# Recognition of a SnoaL-like domain by a minibinder

The target is a SnoaL-like domain-containing protein from Cyanobacteriota.

Target sequence: MSKIDLVKKAFELVEANNVDDYIKGFTEDAIYKISNLDPVIGPAAIKEFAAPIMDNFTSVTHDIKNMWEQGDIVFAEMIVVYNRKDGKSFDIPALDIIEFEGDKVKKLQSFIDVSPIFA

Starting minibinder, 65 residues: MYEITDEQLETLKKYLTPEELEEYLKKVEEYNKSGGRDSKILTKLFRGMMKTMSRVNKREAAAKQ

This is the structural model for those sequences.
């Protein structure tokens, strides 16, 4: 699978709330840096970060607008659609820069303003 | 409010020239002055970043040929 295909699969897994399979795609020392939050290191910590966030929403969908790959780096421009459990919906622009080591993500950095979805 | 941390700034410096970085920081400031309500500013910013990075990669690929 291409690295672009691996990223698309990762988005599908997290959208399905399959966090256990999602974290298998990361290296043991992977850096997971979302927005202006402190980075989270390693698959176990990534799961503990991501799972409670997903509990706030009935769905989270990555509307990918553009992706390209160079070497071990994938860039993804998207709109992330958050449907919160209180019925509110948010379309949030995001840019992900994803660095691979082989077929596993070594660093995922998301440029996104998440403050509206928690207001 | 969309704050760029030092780590995010270091990542942007890997991919953007100083001039491109200054322009993108100005757009972040514009977004924050809107109270974080005009998400189209960020959409345009990220689309512009993708275009810039794609053009740099094409230049690098051509230089290797």
């Amino acid at each position: 699978m291409s690295k672009i295909d691996l990223v698309k699969k990762a988005f599908e897994l997290v959208e399905a709330n399959n966090v256990d399979d999602y974290i298998k795609g990361f290296t043991e020392d992977a850096i997971y840096k979302i927005s202006n939050l402190d980075p989270v290191i390693g698959p176990a910590a990534i799961k503990e970060f991501a799972a409670p966030i997903m509990d706030n929403f009935t769905s989270v969908t990555h509307d990918i607008k553009n992706m390209w790959e160079q070497g071990d780096i994938v860039f993804a421009e998207m709109i992330v659609v958050y449907n919160r459990k209180d019925g509110k919906s948010f379309d949030i622009p995001a840019l992900d820069i994803i660095e691979f080591e082989g077929d596993k993500v070594k660093k995922l950095q998301s440029f996104i303003d998440v403050s509206p979805i928690f207001a | 409010m969309y704050e760029i941390t030092d780590e995010q700034l270091e990542t942007l410096k890997k991919y953007l020239t100083p001039e491109e970085l200054e322009e993108y920081l100005k757009k972040v400031e514009e977004y924050n002055k809107s109270g974080g309500r005009d998400s189209k500013i960020l959409t345009k910013l990220f689309r512009g970043m993708m275009k810039t990075m794609s053009r740099v990669n094409k230049r690098e690929a051509a230089a290797k040929q």

The target's site lies mostly on strands, where W68, F75, P93, L95, I97 and F111 offer nonpolar surface among polar residues such as Q70, E77 and Q109. Loops contribute S35, N36, I112 and D113. The binder meets the site with its N-terminal loop and three helices.

All structures and outcomes here are computed, with no experimental measurement behind them. Each design is compared with the current lead, initially the starting sequence.

## 1. Positions 8 and 43

The first design changes Q to Y at position 8 and T to I at position 43, and the modelled interface deteriorates sharply. In the current lead, binder Q8 hydrogen-bonds to the backbone of target S35 and rests on F111, while binder T43 touches target P93. The variant has no reliable docking arrangement, and either replacement could be responsible.

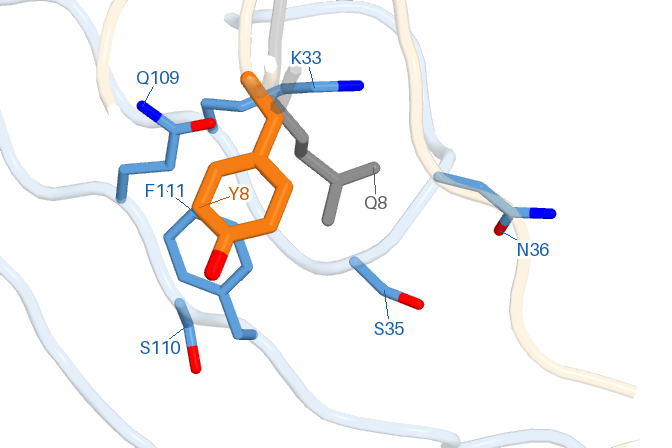
Q to Y at position 8, overlaid on the earlier pose near target S35 and F111, with the old side chain gray, the new one orange and target residues blue. Only one of the repeated predictions is pictured each time, with dashes for its possible hydrogen bonds; the text counts only contacts that most of the models share.

## 2. Position 42

Replacing L with E at position 42 is predicted to be severely damaging. Binder L42, in helix 3, lies against the ring of target P93; with glutamate, the binder cannot be placed with confidence. Burying a charge against a nonpolar ring is plausibly costly.

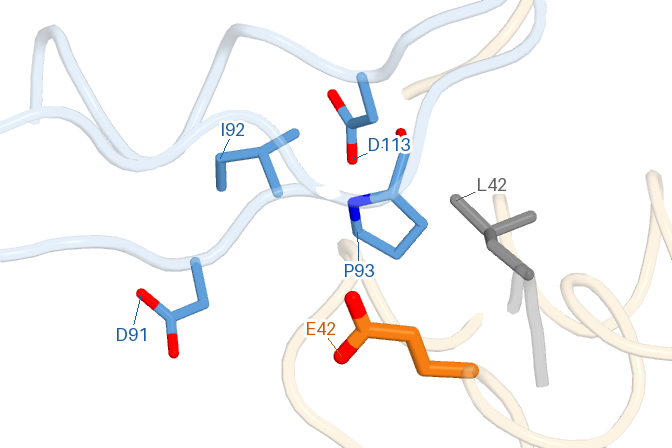
L to E at position 42, overlaid on the earlier pose near target P93 and D113.

## 3. Positions 7 and 57

With E to H at position 7 and N to Y at position 57, the design is predicted to bind far more weakly. Binder E7 originally touches target K33 and forms a salt bridge with K107, and binder N57 hydrogen-bonds to target Q70. No dependable complex emerges, so lost charge pairing cannot be distinguished from added bulk as the cause.

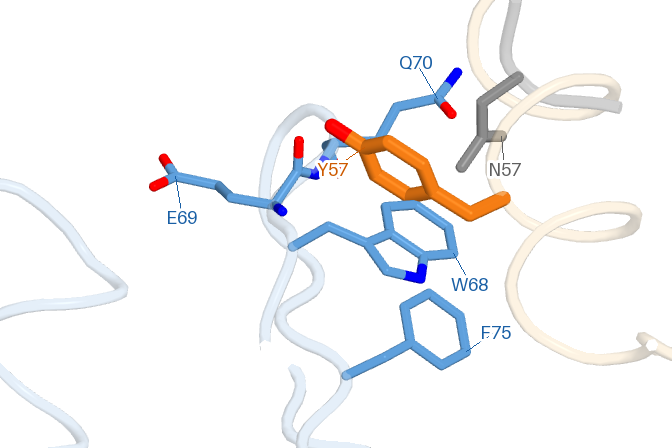
N to Y at position 57, overlaid on the earlier pose near target W68, Q70 and F75.

## 4. Position 8

Changing Q to L at position 8 makes the modelled interface much worse and leaves the binder's placement uncertain. Leucine could in principle cover target F111, but its side chain cannot hydrogen-bond to the S35 backbone. Nonpolar contact alone appears insufficient here.

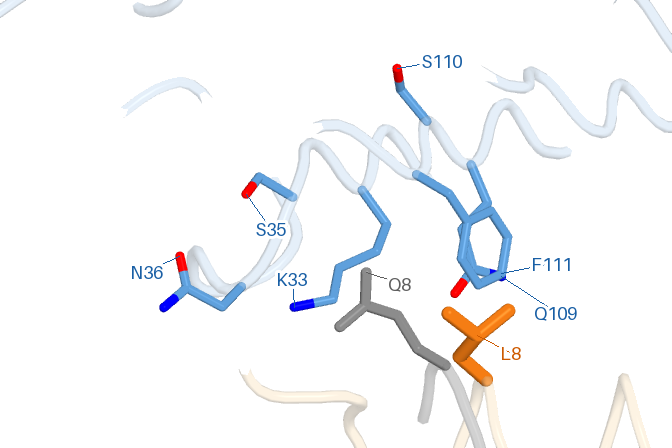
Q to L at position 8, overlaid on the earlier pose near target S35 and F111.

## 5. Position 42

L to Q at position 42 is predicted to be highly damaging, again yielding no trustworthy pose. Glutamine is neutral, so charge alone cannot explain the glutamate result. Both side chains are polar, suggesting that target P93 needs a hydrocarbon partner at this position.

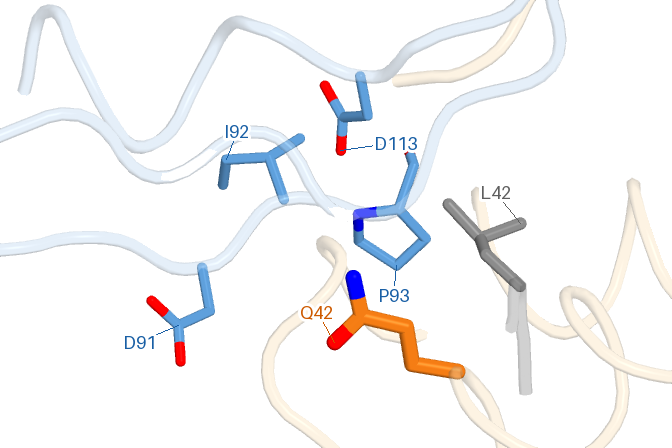
L to Q at position 42, overlaid on the earlier pose near target I92 and P93.

## 6. Position 3

The modelled interface deteriorates with E to H at position 3. Binder E3, in the N-terminal loop, only grazes target N36, yet the histidine variant has no well-defined docking. So marginal a contact does not explain the result.

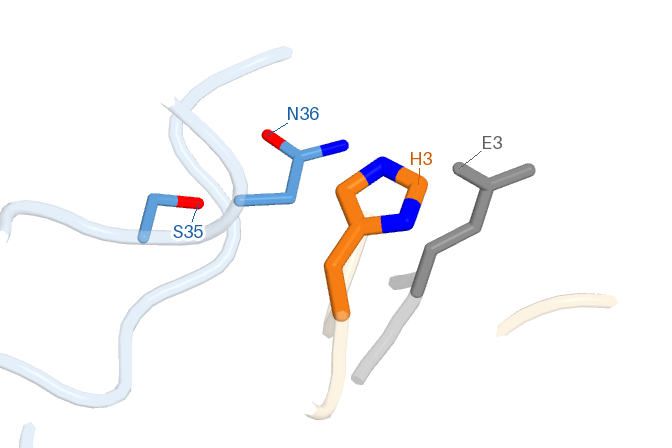
E to H at position 3, overlaid on the earlier pose near target S35 and N36.

## 7. Positions 3 and 57

Combining E to K at position 3 with N to V at position 57 is predicted to be advantageous. Binder K3, like the glutamate, just brushes target N36. Binder V57 gives up the hydrogen bond to target Q70 but stays against that residue and also reaches F75. Elsewhere, binder M53, K58 and A61 gain contact with target L95, W68 and Q70, respectively.

A compact nonpolar side chain may seat this end of helix 3 better, although neither replacement can be credited alone. Both are carried into the new lead.

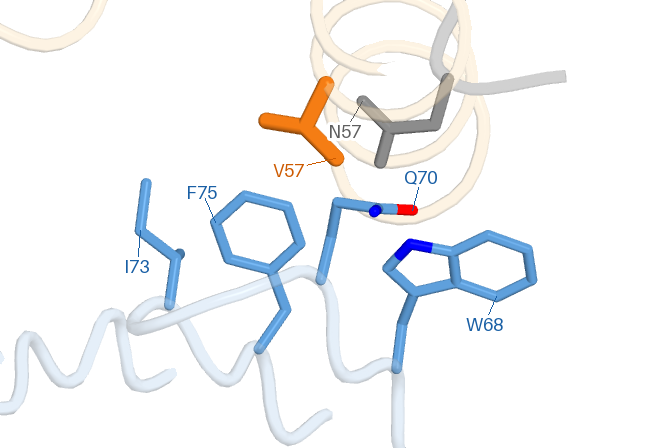
N to V at position 57, with target W68, Q70, I73 and F75.

## 8. Position 23

The design with E to K at position 23 is predicted to bind more tightly. Neither residue at this helix 2 position makes lasting contact with the target. However, the backbones of binder M1 and K3 now hydrogen-bond to target N36, and binder I4 settles on F111. Binder T11 loses target F111, and binder M53 loses L95.

The effect is presumably indirect, perhaps through the binder's conformation or its charge relative to an acidic target. K23 joins the current lead.

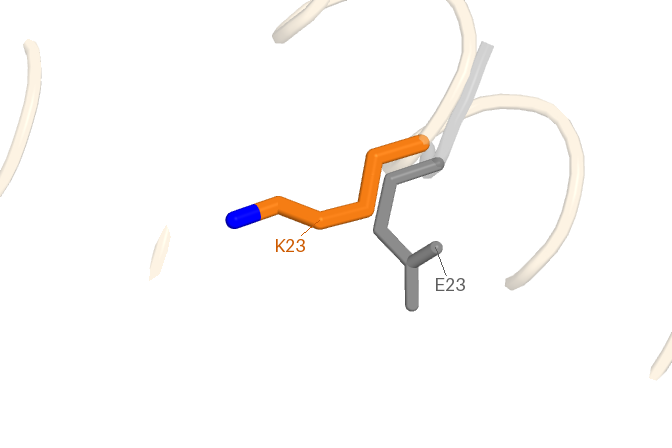
E to K at position 23, with no target residue near enough to be drawn.

## 9. Position 42

In this updated background, L to E at position 42 causes a steep deterioration of the modelled interface. Once more, no credible pose forms. The contacts gained elsewhere apparently cannot compensate for removing the leucine from target P93.

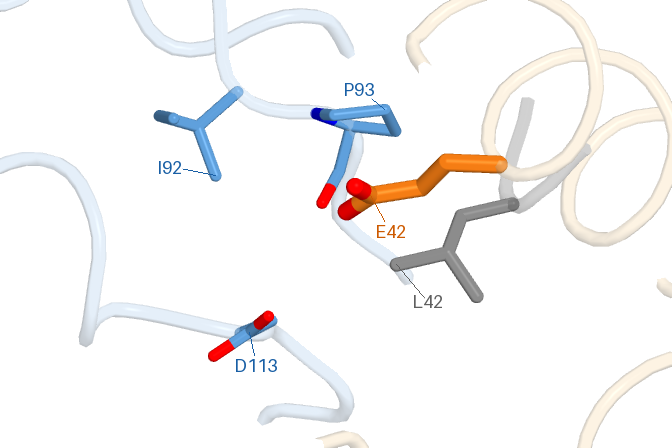
L to E at position 42, overlaid on the earlier pose near target I92, P93 and D113.

## 10. Position 39

S to M at position 39 is predicted to be tolerated, with essentially no change. Binder S39 touches target P93, and the longer methionine extends to I92 as well. The extra contact brings no evident benefit, perhaps because it is peripheral. The current lead keeps serine.

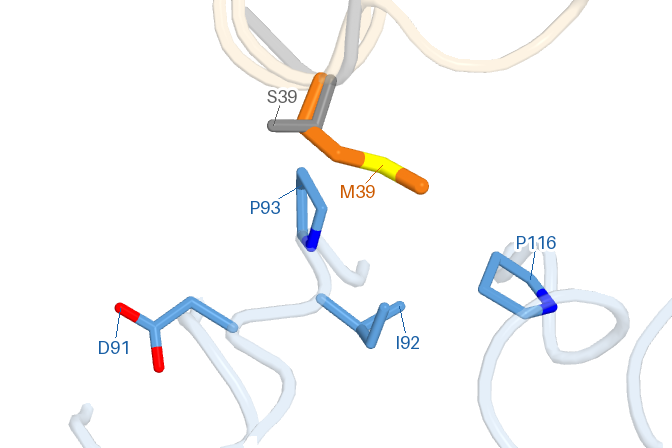
S to M at position 39, with target D91, I92, P93 and P116.

## 11. Positions 39 and 42

Pairing S to M at position 39 with L to E at position 42 gives a design predicted to bind much more weakly. Both binder positions normally face target P93, but this variant has no secure placement. Since methionine alone is neutral and glutamate alone is very damaging, E42 is the likely cause, and M39 does not rescue it.

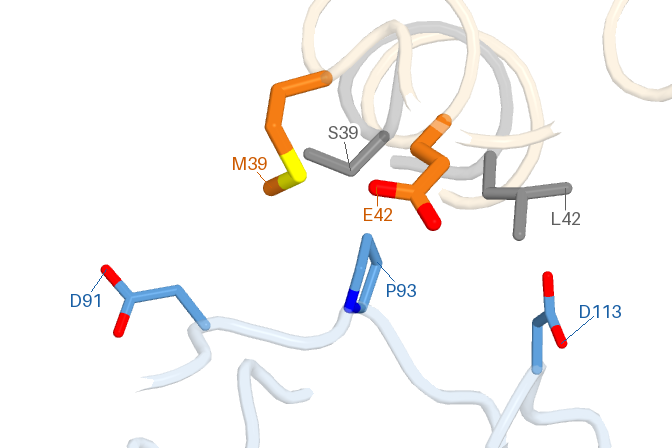
L to E at position 42 and S to M at position 39, near target D91, P93 and D113.

## 12. Position 4

I to V at position 4 is predicted to be damaging. Shorter by one carbon, valine no longer holds contact with target F111. Hydrogen bonds from binder M1 and Y2 to target N36 and I112, respectively, also vanish, as does binder Q8's contact with target K33. Binder T11 and M53 regain target F111 and L95, without making up the loss. Isoleucine's reach probably helps anchor the N-terminal loop.

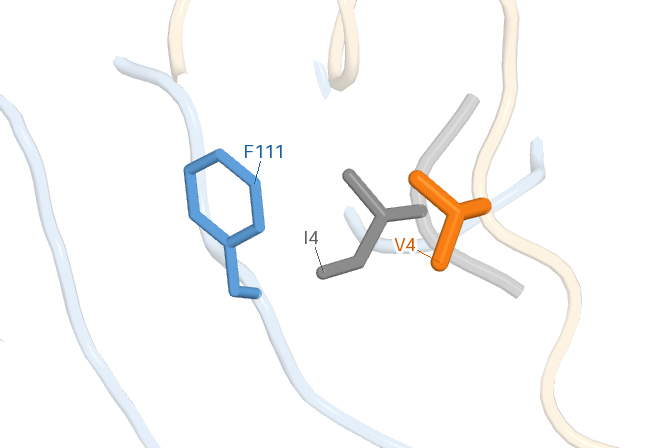
I to V at position 4, with target F111.

## 13. Position 8

With Q to R at position 8, the modelled interface deteriorates greatly. Binder Q8 now lies against target K33 and F111 and hydrogen-bonds to the backbones of S35 and S110. Arginine keeps S35 and F111, but trades K33 and S110 for hydrogen bonds to N36 and the I112 backbone.

Meanwhile, binder Y2 loses its bond to target I112, binder I4 leaves F111, and binder T5 leaves K33. The longer side chain seems to disturb its neighbours. Taken with leucine, this suggests that both polarity and size matter here.

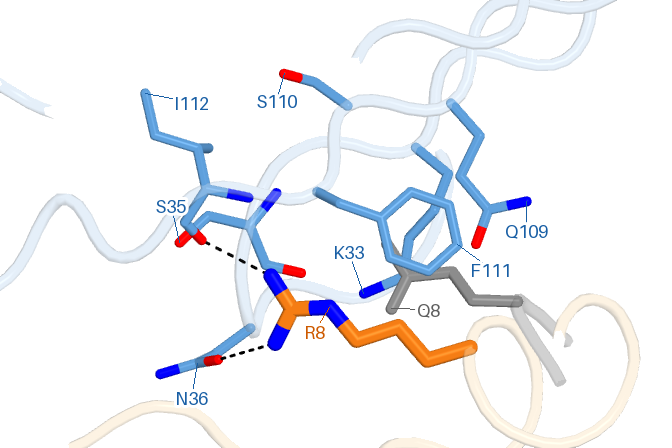
Q to R at position 8, with target S35, N36, S110, F111 and I112.

## 14. Position 50

The modelled interface improves with M to I at position 50. In the middle of helix 3, methionine spreads across target N66, M67, W68, F75, E77 and L95. Isoleucine relinquishes M67 and W68, keeps the others and adds A76. Its branched, less flexible side chain may fit the strand surface more snugly. This design becomes the current lead.

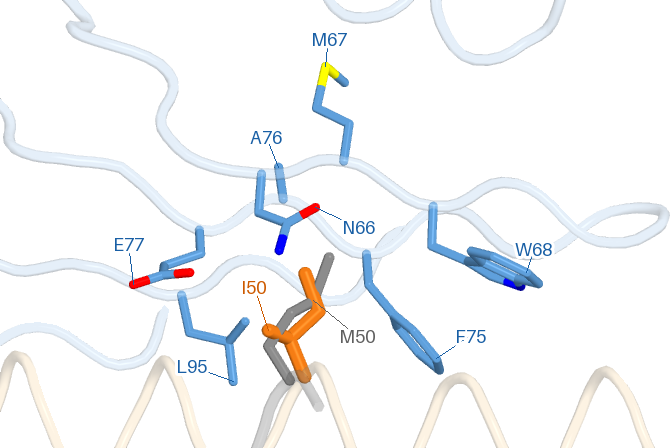
M to I at position 50, with target N66, W68, F75, A76, E77 and L95.

## 15. Positions 14 and 61

Together, K to R at position 14 and A to Q at position 61 are predicted to weaken binding. Binder K14 scarcely reaches target E99, whereas R14 forms a salt bridge with it. Binder Q61 rests on target Q70, as alanine does. These contacts do not account for the decline or identify the replacement responsible, and neither is kept.

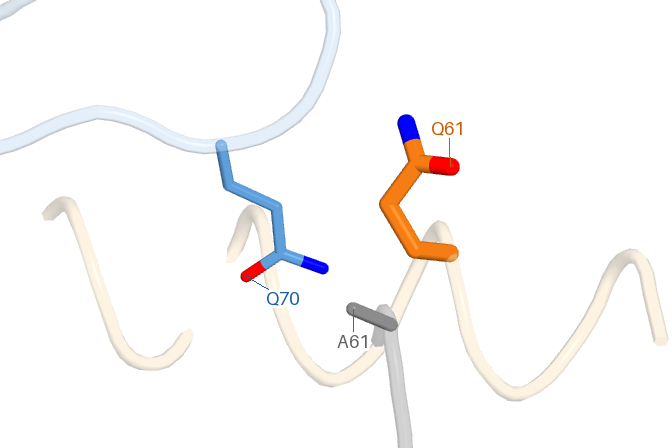
A to Q at position 61, with target Q70.

## 16. Position 2

Y to H at position 2 is predicted to be very damaging. Binder Y2 lies on target I112 and D113 and hydrogen-bonds to the I112 backbone. Histidine instead meets target N36 and L37, and the binder shifts.

Binder I4 moves from target F111 to N36, binder L12 reaches I97, and binder Y31 bonds to N36, while the backbone bonds from binder M1 and K3 to N36 disappear. Tyrosine's longer reach probably helps hold the loop in register.

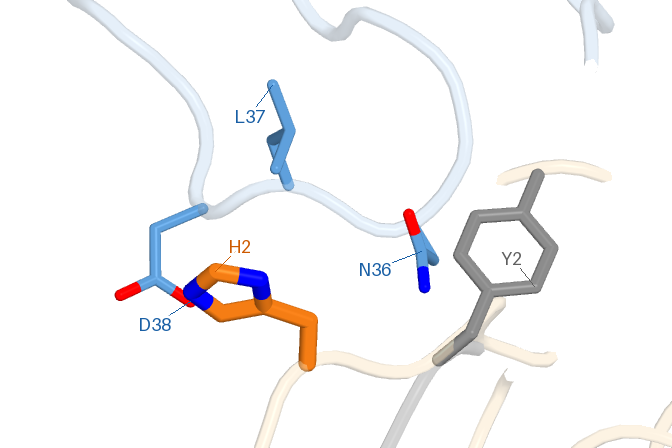
Y to H at position 2, with the old binder overlaid on the new pose near target N36, L37 and D38.

## The resulting binder

Design 14 is the best overall, with a confidently modelled interface and much tighter predicted binding than the start. It carries E to K at positions 3 and 23, M to I at position 50 and N to V at position 57.

Final sequence: MYKITDEQLETLKKYLTPEELEKYLKKVEEYNKSGGRDSKILTKLFRGMIKTMSRVVKREAAAKQ

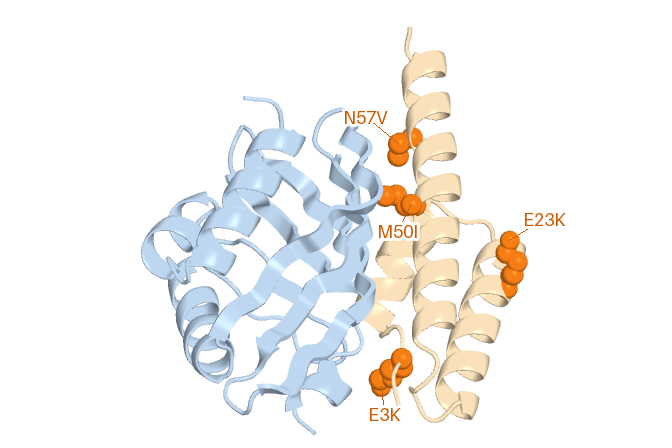
The final complex, with the target pale blue, the binder pale orange and side chains differing from the start as orange spheres.

## What the target wants

Around the target's N36 and F111, the predictions favor a closely fitted N-terminal region: tyrosine at binder position 2 to reach the I112 backbone, isoleucine at 4 to cover F111, and glutamine at 8 to bond with the S35 and S110 backbones.

Along helix 3, they favor nonpolar side chains: leucine at 42 against target P93, isoleucine at 50 against F75 and L95 and, less certainly, valine at 57 beside W68 and F75. Binder F46 spans target P93, L95 and F111, though it is never varied. Position 39 accepts serine or methionine. Lysine is favored at 23, away from the interface, and at 3, where it is tested only alongside V57.

The predictions argue against polar residues at binder position 42, leucine or arginine at 8, histidine at 2 or 3, and a shorter side chain at 4. An added salt bridge or peripheral contact is no assurance of a better modelled interface.